Designing a nanobody against a YchJ-like protein

The target was the YchJ-like middle NTF2-like domain-containing protein from Flavobacteriales.

Target sequence: MNCPCCSGKSYEECCKPYHTGEKHAPTAEALMRSRFSAFAIPNGEYLMETTLPGKRKYHNKQDLQEWGEINEWTKLEIIQTPALNHVEFKAYYTDQDGHPQIHHEFSVFQKMHERWYYVSGEFLN

Starting nanobody, numbered sequentially along the chain: QLQLVESGGGLVQAGGSMRLSCAASRNLGSYTLGWHRQAPGKQRELVAKISPRRITYADSVKGRFTISRDNTKNTVYLQMNSLKVEDTAVYYCAAVDYYAGKTYWGQGTQVTVSS

A model of the two together, with the target as the first chain:
């Protein structure tokens, strides 16, 4: 199956190794793509595991899983990567009512102990 | 930016009813939306939340308050019946963005319940 992150590769060659723990995402962009795929599969455990440890208490794995499940994730567009730890992207999805939506975000990541983690994002537009 | 604007607050006598509205600047069909309140000298507390799969109420308002949403109008409502003086607070609309891991807040609307 094509990888949901829109890399042009198969899921098996792109995000699956990250989701199974075989590899860790080597860059903030790779982590961002793998997290988008994790909403689309869905994989709430991966979303929790890749959230900065100190911020995990503010999240619920089941809620992340459910949010991935109720939306139909259609496209990821990387707009820019202006710094090593920054990614600006648009995530396209169809909500549960059938309406197309765009989640436009400027995201911040942090590398800790050789692993990238999602820290926070600012919702644009 | 996502913007949330509350309306419908004001003064009401105990036992009365009031409906709050929260207009969003964009469609939030899959988001968890909610109402919180903050009484003078107290911490902000959850009143009600609505997600695509479930509705949750604080124990203090169950049976009296009803949360609903109209996605065609990008609006979430709080119908408050059988109001008590203890319900006096500033009521805030909230939207949870699970992708960004953050909550967006409105400016608040005052609800005052007189005896």
């Amino acid at each position: 199956m094509n990888c949901p992150c829109c890399s042009g590769k198969s899921y098996e060659e792109c995000c699956k190794p990250y989701h199974t723990g075989e590899k860790h995402a080597p860059t903030a962009e790779a982590l961002m793509r793998s997290r988008f795929s994790a909403f689309a599969i869905p994989n709430g455990e991966y979303l929790m595991e890749t959230t900065l440890p100190g911020k995990r208490k503010y999240h619920n794995k089941q809620d992340l899983q459910e949010w991935g499940e109720i939306n139909e994730w259609t496209k990821l567009e990387i707009i820019q990567t202006p710094a090593l730890n920054h990614v600006e992207f648009k995530a396209y999805y169809t909500d549960q009512d059938g309406h197309p939506q765009i989640h436009h975000e400027f995201s911040v990541f942090q590398k800790m102990h050789e692993r990238w983690y999602y820290v926070s994002g600012e919702f644009l537009n | 930016q996502l913007q949330l604007v509350e309306s419908g607050g004001g003064l009401v006598q105990a036992g009365g009813s009031m409906r709050l509205s929260c207009a969003a600047s964009r469609n939030l069909g899959s988001y968890t939306l909610g109402w919180h309140r903050q009484a003078p000298g107290k911490q902000r507390e959850l009143v009600a939340k609505i997600s695509p799969r479930r509705i949750t109420y604080a124990d203090s308002v169950k049976g009296r308050f009803t949360i609903s949403r109209d996605n065609t109008k990008n609006t979430v409502y709080l119908q408050m019946n059988s109001l008590k003086v203890e319900d006096t607070a500033v009521y805030y609309c909230a939207a949870v963005d699970y992708y960004a891991g953050k909550t967006y807040w409105g400016q608040g609307t005052q609800v005052t319940v007189s005896s």

All structures and binding changes described here were predicted by computation, not observed in experiments.

The first step put serine in place of Arg53, in the binder's CDR2 loop, and the modelled interaction got weaker. Neither version could be placed reliably on the target, so no contact explained the loss.

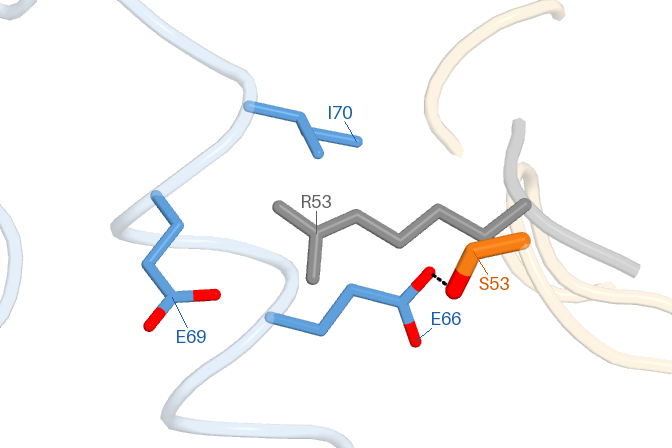
Serine (orange) in place of binder Arg53 (gray), with target Glu66, Glu69 and Ile70 (blue). In every panel, a dashed line is a polar contact in that particular model; only those that persist from model to model count as bonds in the text.

Valine in place of Tyr104, in the binder's CDR3, was disfavored by the calculation. An aromatic ring gave way to a small branched side chain, but the binding geometry remained too uncertain to show why that mattered.

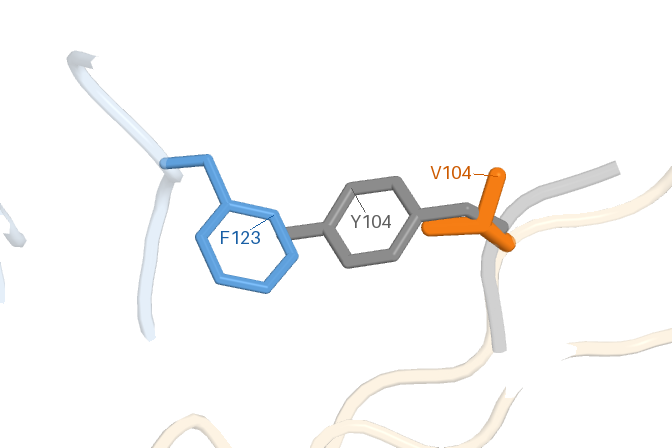
Valine in place of binder Tyr104, with target Phe123.

With arginine in place of Tyr99, also in CDR3, the modelled interface deteriorated. Trading the ring for a flexible, positively charged group produced no dependable contacts to interpret.

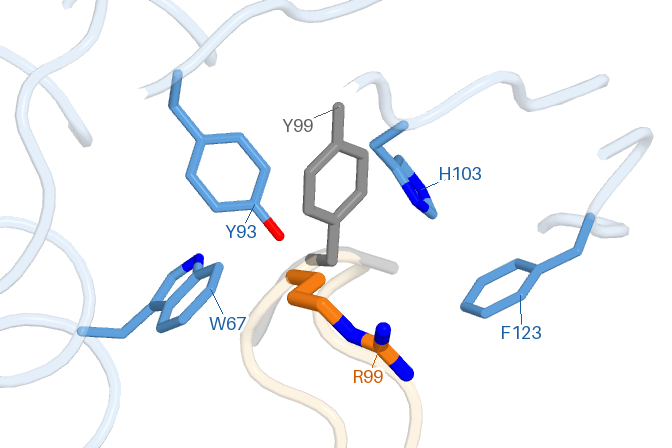
Arginine in place of binder Tyr99, the old binder overlaid on the new pose, with target Trp67, Tyr93, His103 and Phe123.

Methionine in place of binder Arg53 weakened the modelled interaction. Since both a small and a long neutral residue had now fared worse than arginine, its charge may have mattered, although no reliable structure supported that inference.

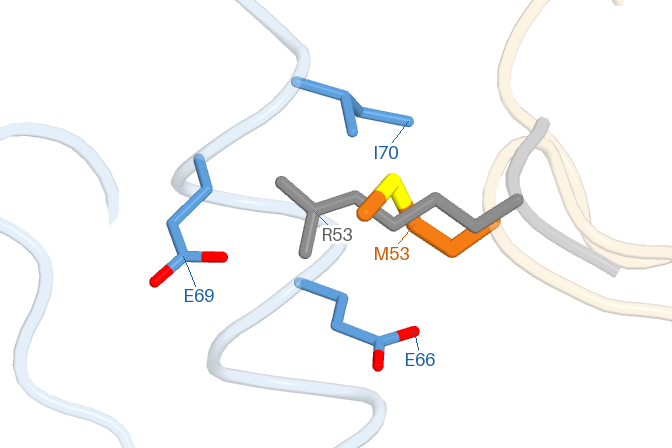
Methionine in place of binder Arg53, with target Glu66, Glu69 and Ile70.

Lysine in place of the binder's Asp97, a charge reversal in CDR3, was disfavored by the calculation. The complex was poorly defined with either charge, leaving the cause unknown.

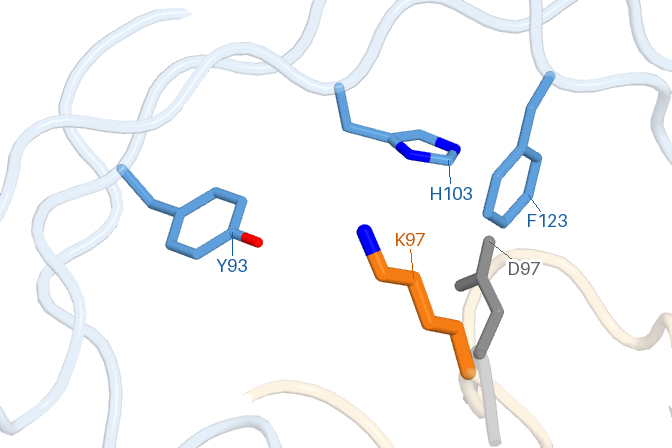
Lysine in place of binder Asp97, with target Tyr93, His103 and Phe123.

Serine in place of Gly101, in the same loop, left the modelled interaction about the same. The small polar side chain did not settle the binder's placement, and the starting design remained the parent sequence.

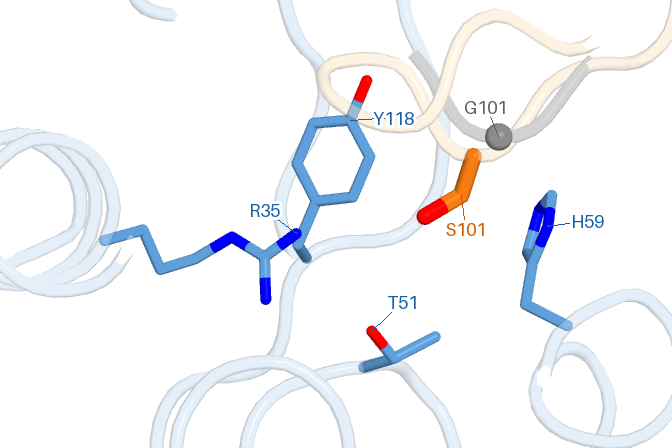
Serine in place of binder Gly101, with target Arg35, Thr51, His59 and Tyr118.

With asparagine in place of Gly29, in the binder's CDR1, the modelled interface improved, and a well-defined complex emerged. Asn29 made a backbone hydrogen bond to target Trp67, hydrogen-bonded to target Tyr93 and rested against target Asp95. Asparagine is less flexible than glycine, and its amide can both donate and accept hydrogen bonds, so it plausibly steadied the loop on this partly polar surface. This variant became the parent sequence.

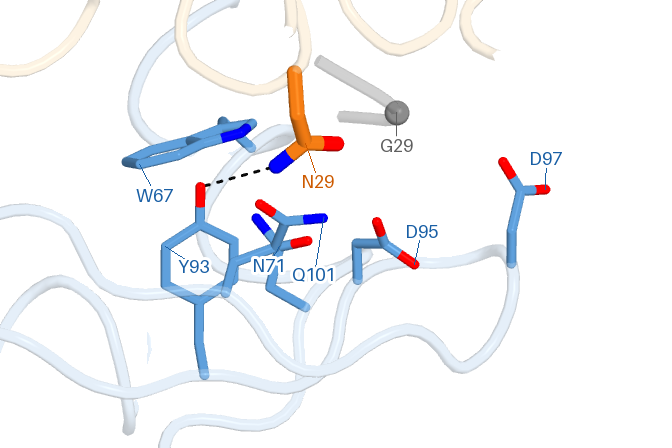
Asparagine in place of binder Gly29, with target Trp67, Asn71, Tyr93, Asp95, Asp97 and Gln101.

Arginine in place of Tyr31, also in CDR1, made the modelled interaction much weaker. The tyrosine had only grazed target Phe123, yet with arginine the binder's position became uncertain. So slight a contact did not explain so large a loss; the ring may have supported the binder's own loops.

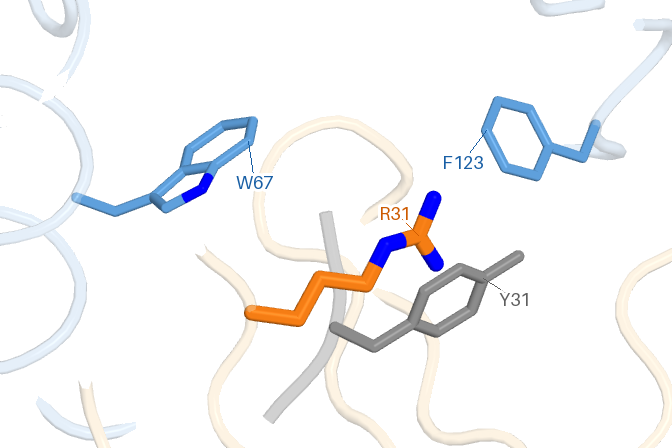
Arginine in place of binder Tyr31, with target Trp67 and Phe123.

Serine in place of Arg54, in the binder's CDR2, was disfavored by the calculation. Arginine had lain against target Gln62 and formed salt bridges with target Asp63 and Glu66, whereas serine held no lasting contact, presumably being too short and lacking the charge to engage this acidic patch. Elsewhere, binder Tyr99 shifted its packing from target Trp73 to Glu105.

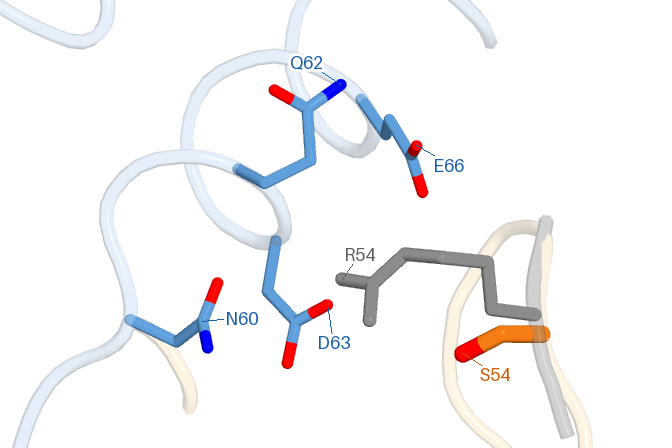
Serine in place of binder Arg54, with target Asn60, Gln62, Asp63 and Glu66.

The next step put tryptophan in place of Ala100, in the binder's CDR3, and the modelled interface deteriorated. Alanine had touched target Gly121, while the large indole reached target Tyr118 and Phe123. However, target Trp67 lost its backbone hydrogen bond with binder Asn29 and its packing with binder Pro52, and binder Gln1 lost a hydrogen bond to target Glu122. Accommodating the ring seemed to cost more elsewhere than it gained locally.

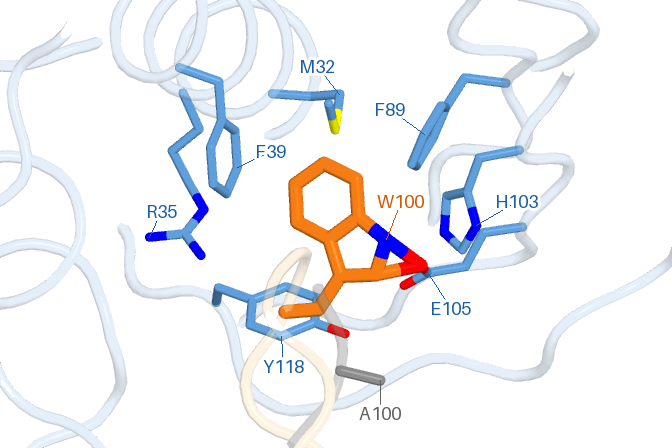
Tryptophan in place of binder Ala100, with target Met32, Arg35, Phe39, Phe89, His103, Glu105 and Tyr118.

Asparagine in place of binder Gly101 weakened the modelled interaction. Glycine had only brushed target Tyr58 and His59, and the variant could no longer be positioned with confidence. The loop may have needed glycine's small size or backbone freedom in this arrangement.

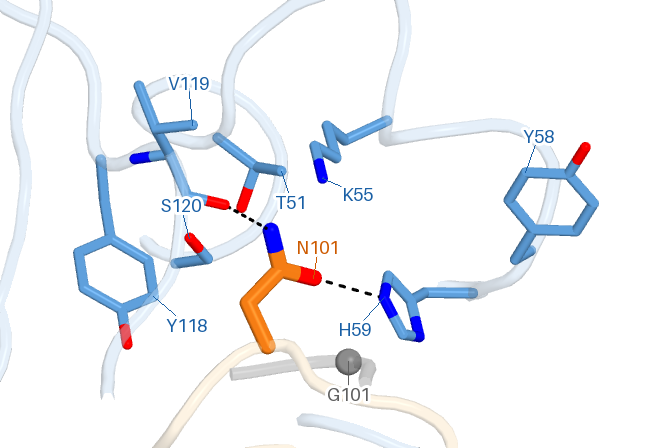
Asparagine in place of binder Gly101, with target residues including Lys55, Tyr58, His59 and Tyr118.

Aspartate in place of binder Asn29 was strongly disfavored by the calculation. The defined complex, in which asparagine met target Trp67, Tyr93 and Asp95, was lost. Aspartate has nearly the same shape, so the likely causes were a negative charge beside target Asp95 and the loss of the amide's hydrogen-bond donor.

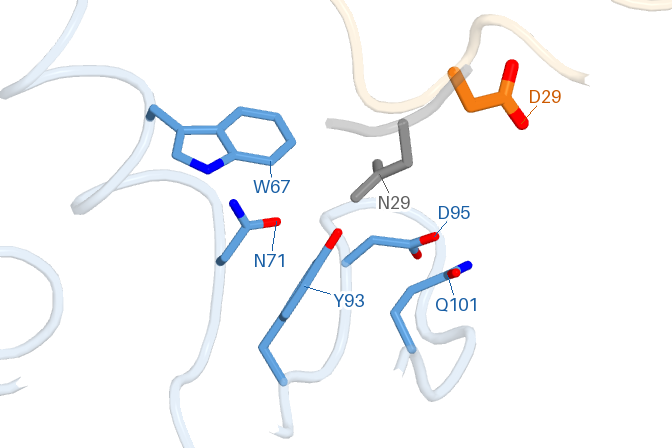
Aspartate in place of binder Asn29, with target Trp67, Asn71, Tyr93, Asp95 and Gln101.

With asparagine in place of binder Arg54, the modelled interaction got weaker and the placement became unreliable. Like serine, a neutral amide could not reproduce the salt bridges to target Asp63 and Glu66, suggesting that polarity alone was insufficient here.

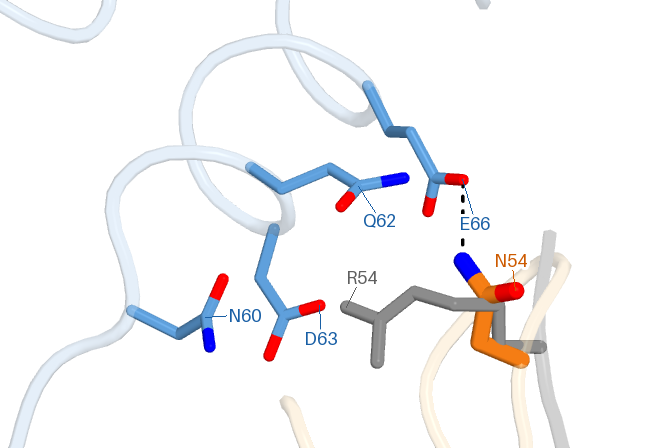
Asparagine in place of binder Arg54, with target Asn60, Gln62, Asp63 and Glu66.

Glutamate in place of binder Ala100 strengthened the modelled interaction. Where alanine had simply rested on target Gly121, glutamate formed a salt bridge with target Lys55, made a backbone hydrogen bond to target His59 and packed against target Ser120. Its length and negative charge appeared well matched to the lysine.

The effects spread further. Binder Tyr99 gained a hydrogen bond to target Trp67 and packing with target Phe123, and binder Arg54 settled against target Glu66. These gains apparently outweighed the loss of the backbone hydrogen bond from binder Asn29 to target Trp67, and of contacts from binder Gln1 and Arg26 to target Glu122 and Phe123, respectively. Glu100 joined Asn29 in the parent sequence.

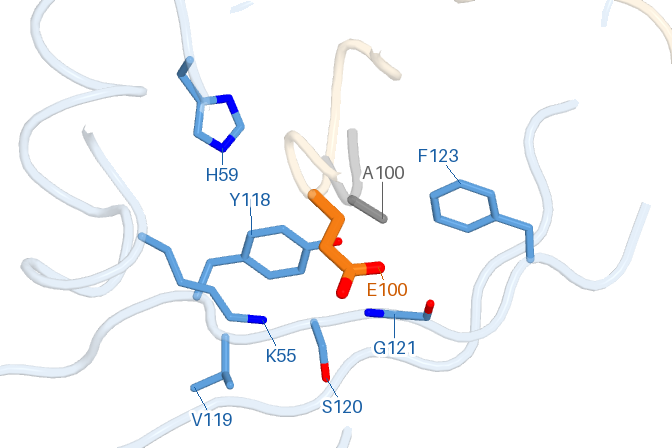
Glutamate in place of binder Ala100, with target residues including Lys55, His59, Ser120 and Gly121.

With leucine in place of binder Glu100, the modelled interface deteriorated. Leucine lay against target Glu105 and Gly121 but gave up the bonds to target Lys55 and His59. Binder Asn29 regained contacts with target Trp67 and Asp95, but other losses included the salt bridge from binder Lys49 to target Asp63. Hydrophobic packing seemed a poor substitute for the charge pair.

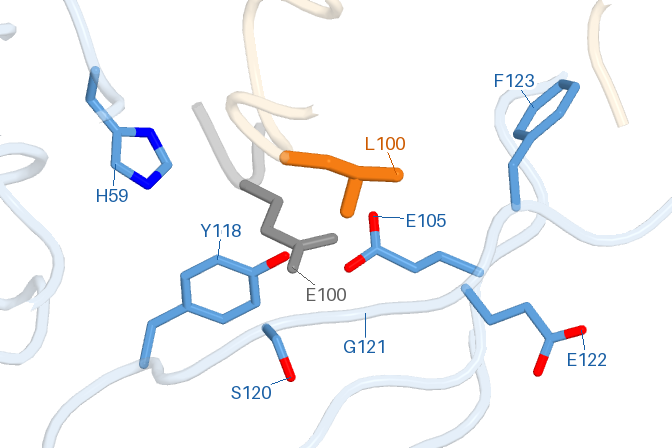
Leucine in place of binder Glu100, with target residues including His59, Glu105, Ser120 and Gly121.

Phenylalanine in place of binder Tyr99 made the modelled interaction much stronger. The ring kept its contacts with target Phe39, His103 and Phe123, and now packed against target Trp67 instead of hydrogen-bonding to it. Burying a hydroxyl carries a cost in lost hydration, so this aromatic pocket probably suited the plain ring better.

Binder Asn29 also gained packing with target Asp95, and both it and the binder's framework Asn71 formed hydrogen bonds to target Asp97, which may have contributed. Binder Pro52 and Arg54 lost packing with target Ile70 and Glu66, respectively. Phe99 was carried into the parent sequence.

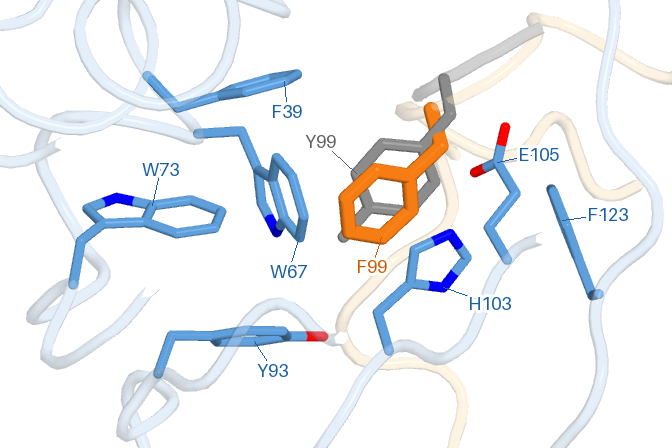
Phenylalanine in place of binder Tyr99, with target residues including Phe39, Trp67, His103 and Phe123.

Serine in place of binder Gly101, tried on this parent sequence, was disfavored by the calculation. Where glycine had skimmed target Tyr58 and His59, serine pressed against target Lys55 and Tyr58. Some packing appeared elsewhere, but binder Glu100 lost its salt bridge to target Lys55 and its contact with target Tyr118, and binder Asp97 left target Phe123. A replacement that had been neutral in the starting design now seemed to interfere with its neighbor.

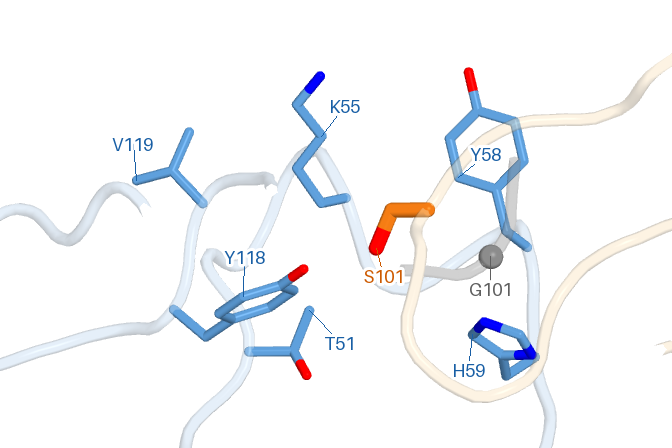
Serine in place of binder Gly101, with target Thr51, Lys55, Tyr58, His59, Tyr118 and Val119.

Serine in place of Thr103, in the binder's CDR3, left the modelled interaction essentially unchanged. Neither residue made a persistent contact with the target, and new packing between binder Phe99 and target Tyr93 brought no clear benefit. The parent sequence kept threonine.

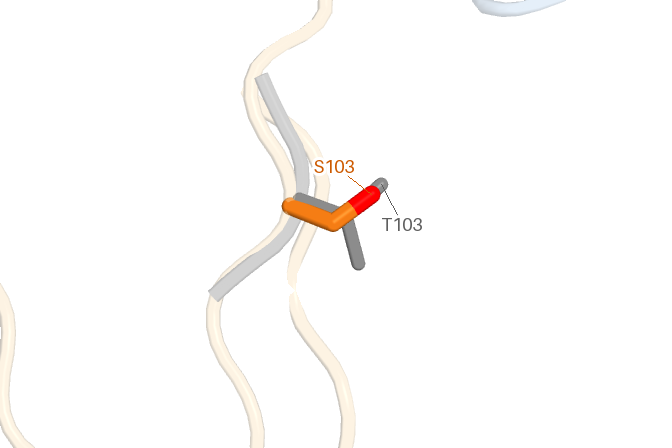
Serine in place of binder Thr103, with no target residue near enough to draw.

The best design combined asparagine in place of Gly29, phenylalanine in place of Tyr99 and glutamate in place of Ala100. The calculation strongly favored it over the start, and its interface was predicted with confidence.

Final sequence: QLQLVESGGGLVQAGGSMRLSCAASRNLNSYTLGWHRQAPGKQRELVAKISPRRITYADSVKGRFTISRDNTKNTVYLQMNSLKVEDTAVYYCAAVDYFEGKTYWGQGTQVTVSS

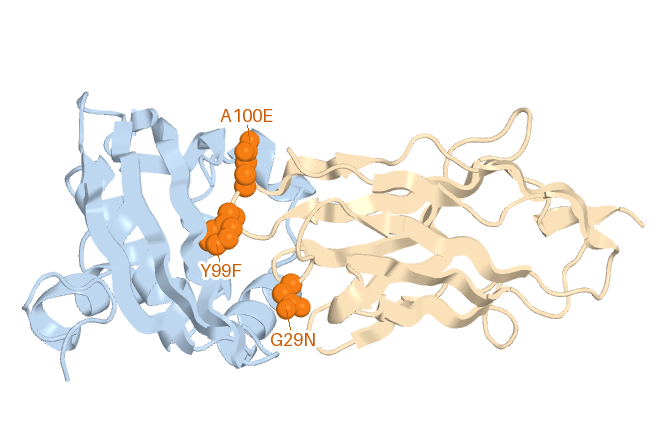
The final complex, with the target pale blue, the binder pale orange and the side chains that differ from the start as orange spheres.

Against this target, the predictions favored a binder with a nonpolar aromatic ring at position 99, seated among target Phe39, Trp67, His103 and Phe123, beside a long acidic side chain at 100 to pair with target Lys55. They favored a neutral amide at binder position 29, hydrogen-bonding to target Asp95, Gln96 and Asp97. Positive charge in CDR2 complemented an acidic target helix, with binder Lys49 meeting target Asp63, binder Arg53 meeting target Glu69, and binder Arg54 bridging target Asp63 and Glu66. Binder Ser30, Pro52 and Tyr98 completed the packing around target Trp67.

On the binder side, the predictions argued against a negative charge at 29, neutral residues at 53 or 54, bulky hydrophobic groups at 100 and, once the complex was defined, adding a side chain at Gly101. They also favored keeping Tyr31 over arginine, despite how little of the target it touched.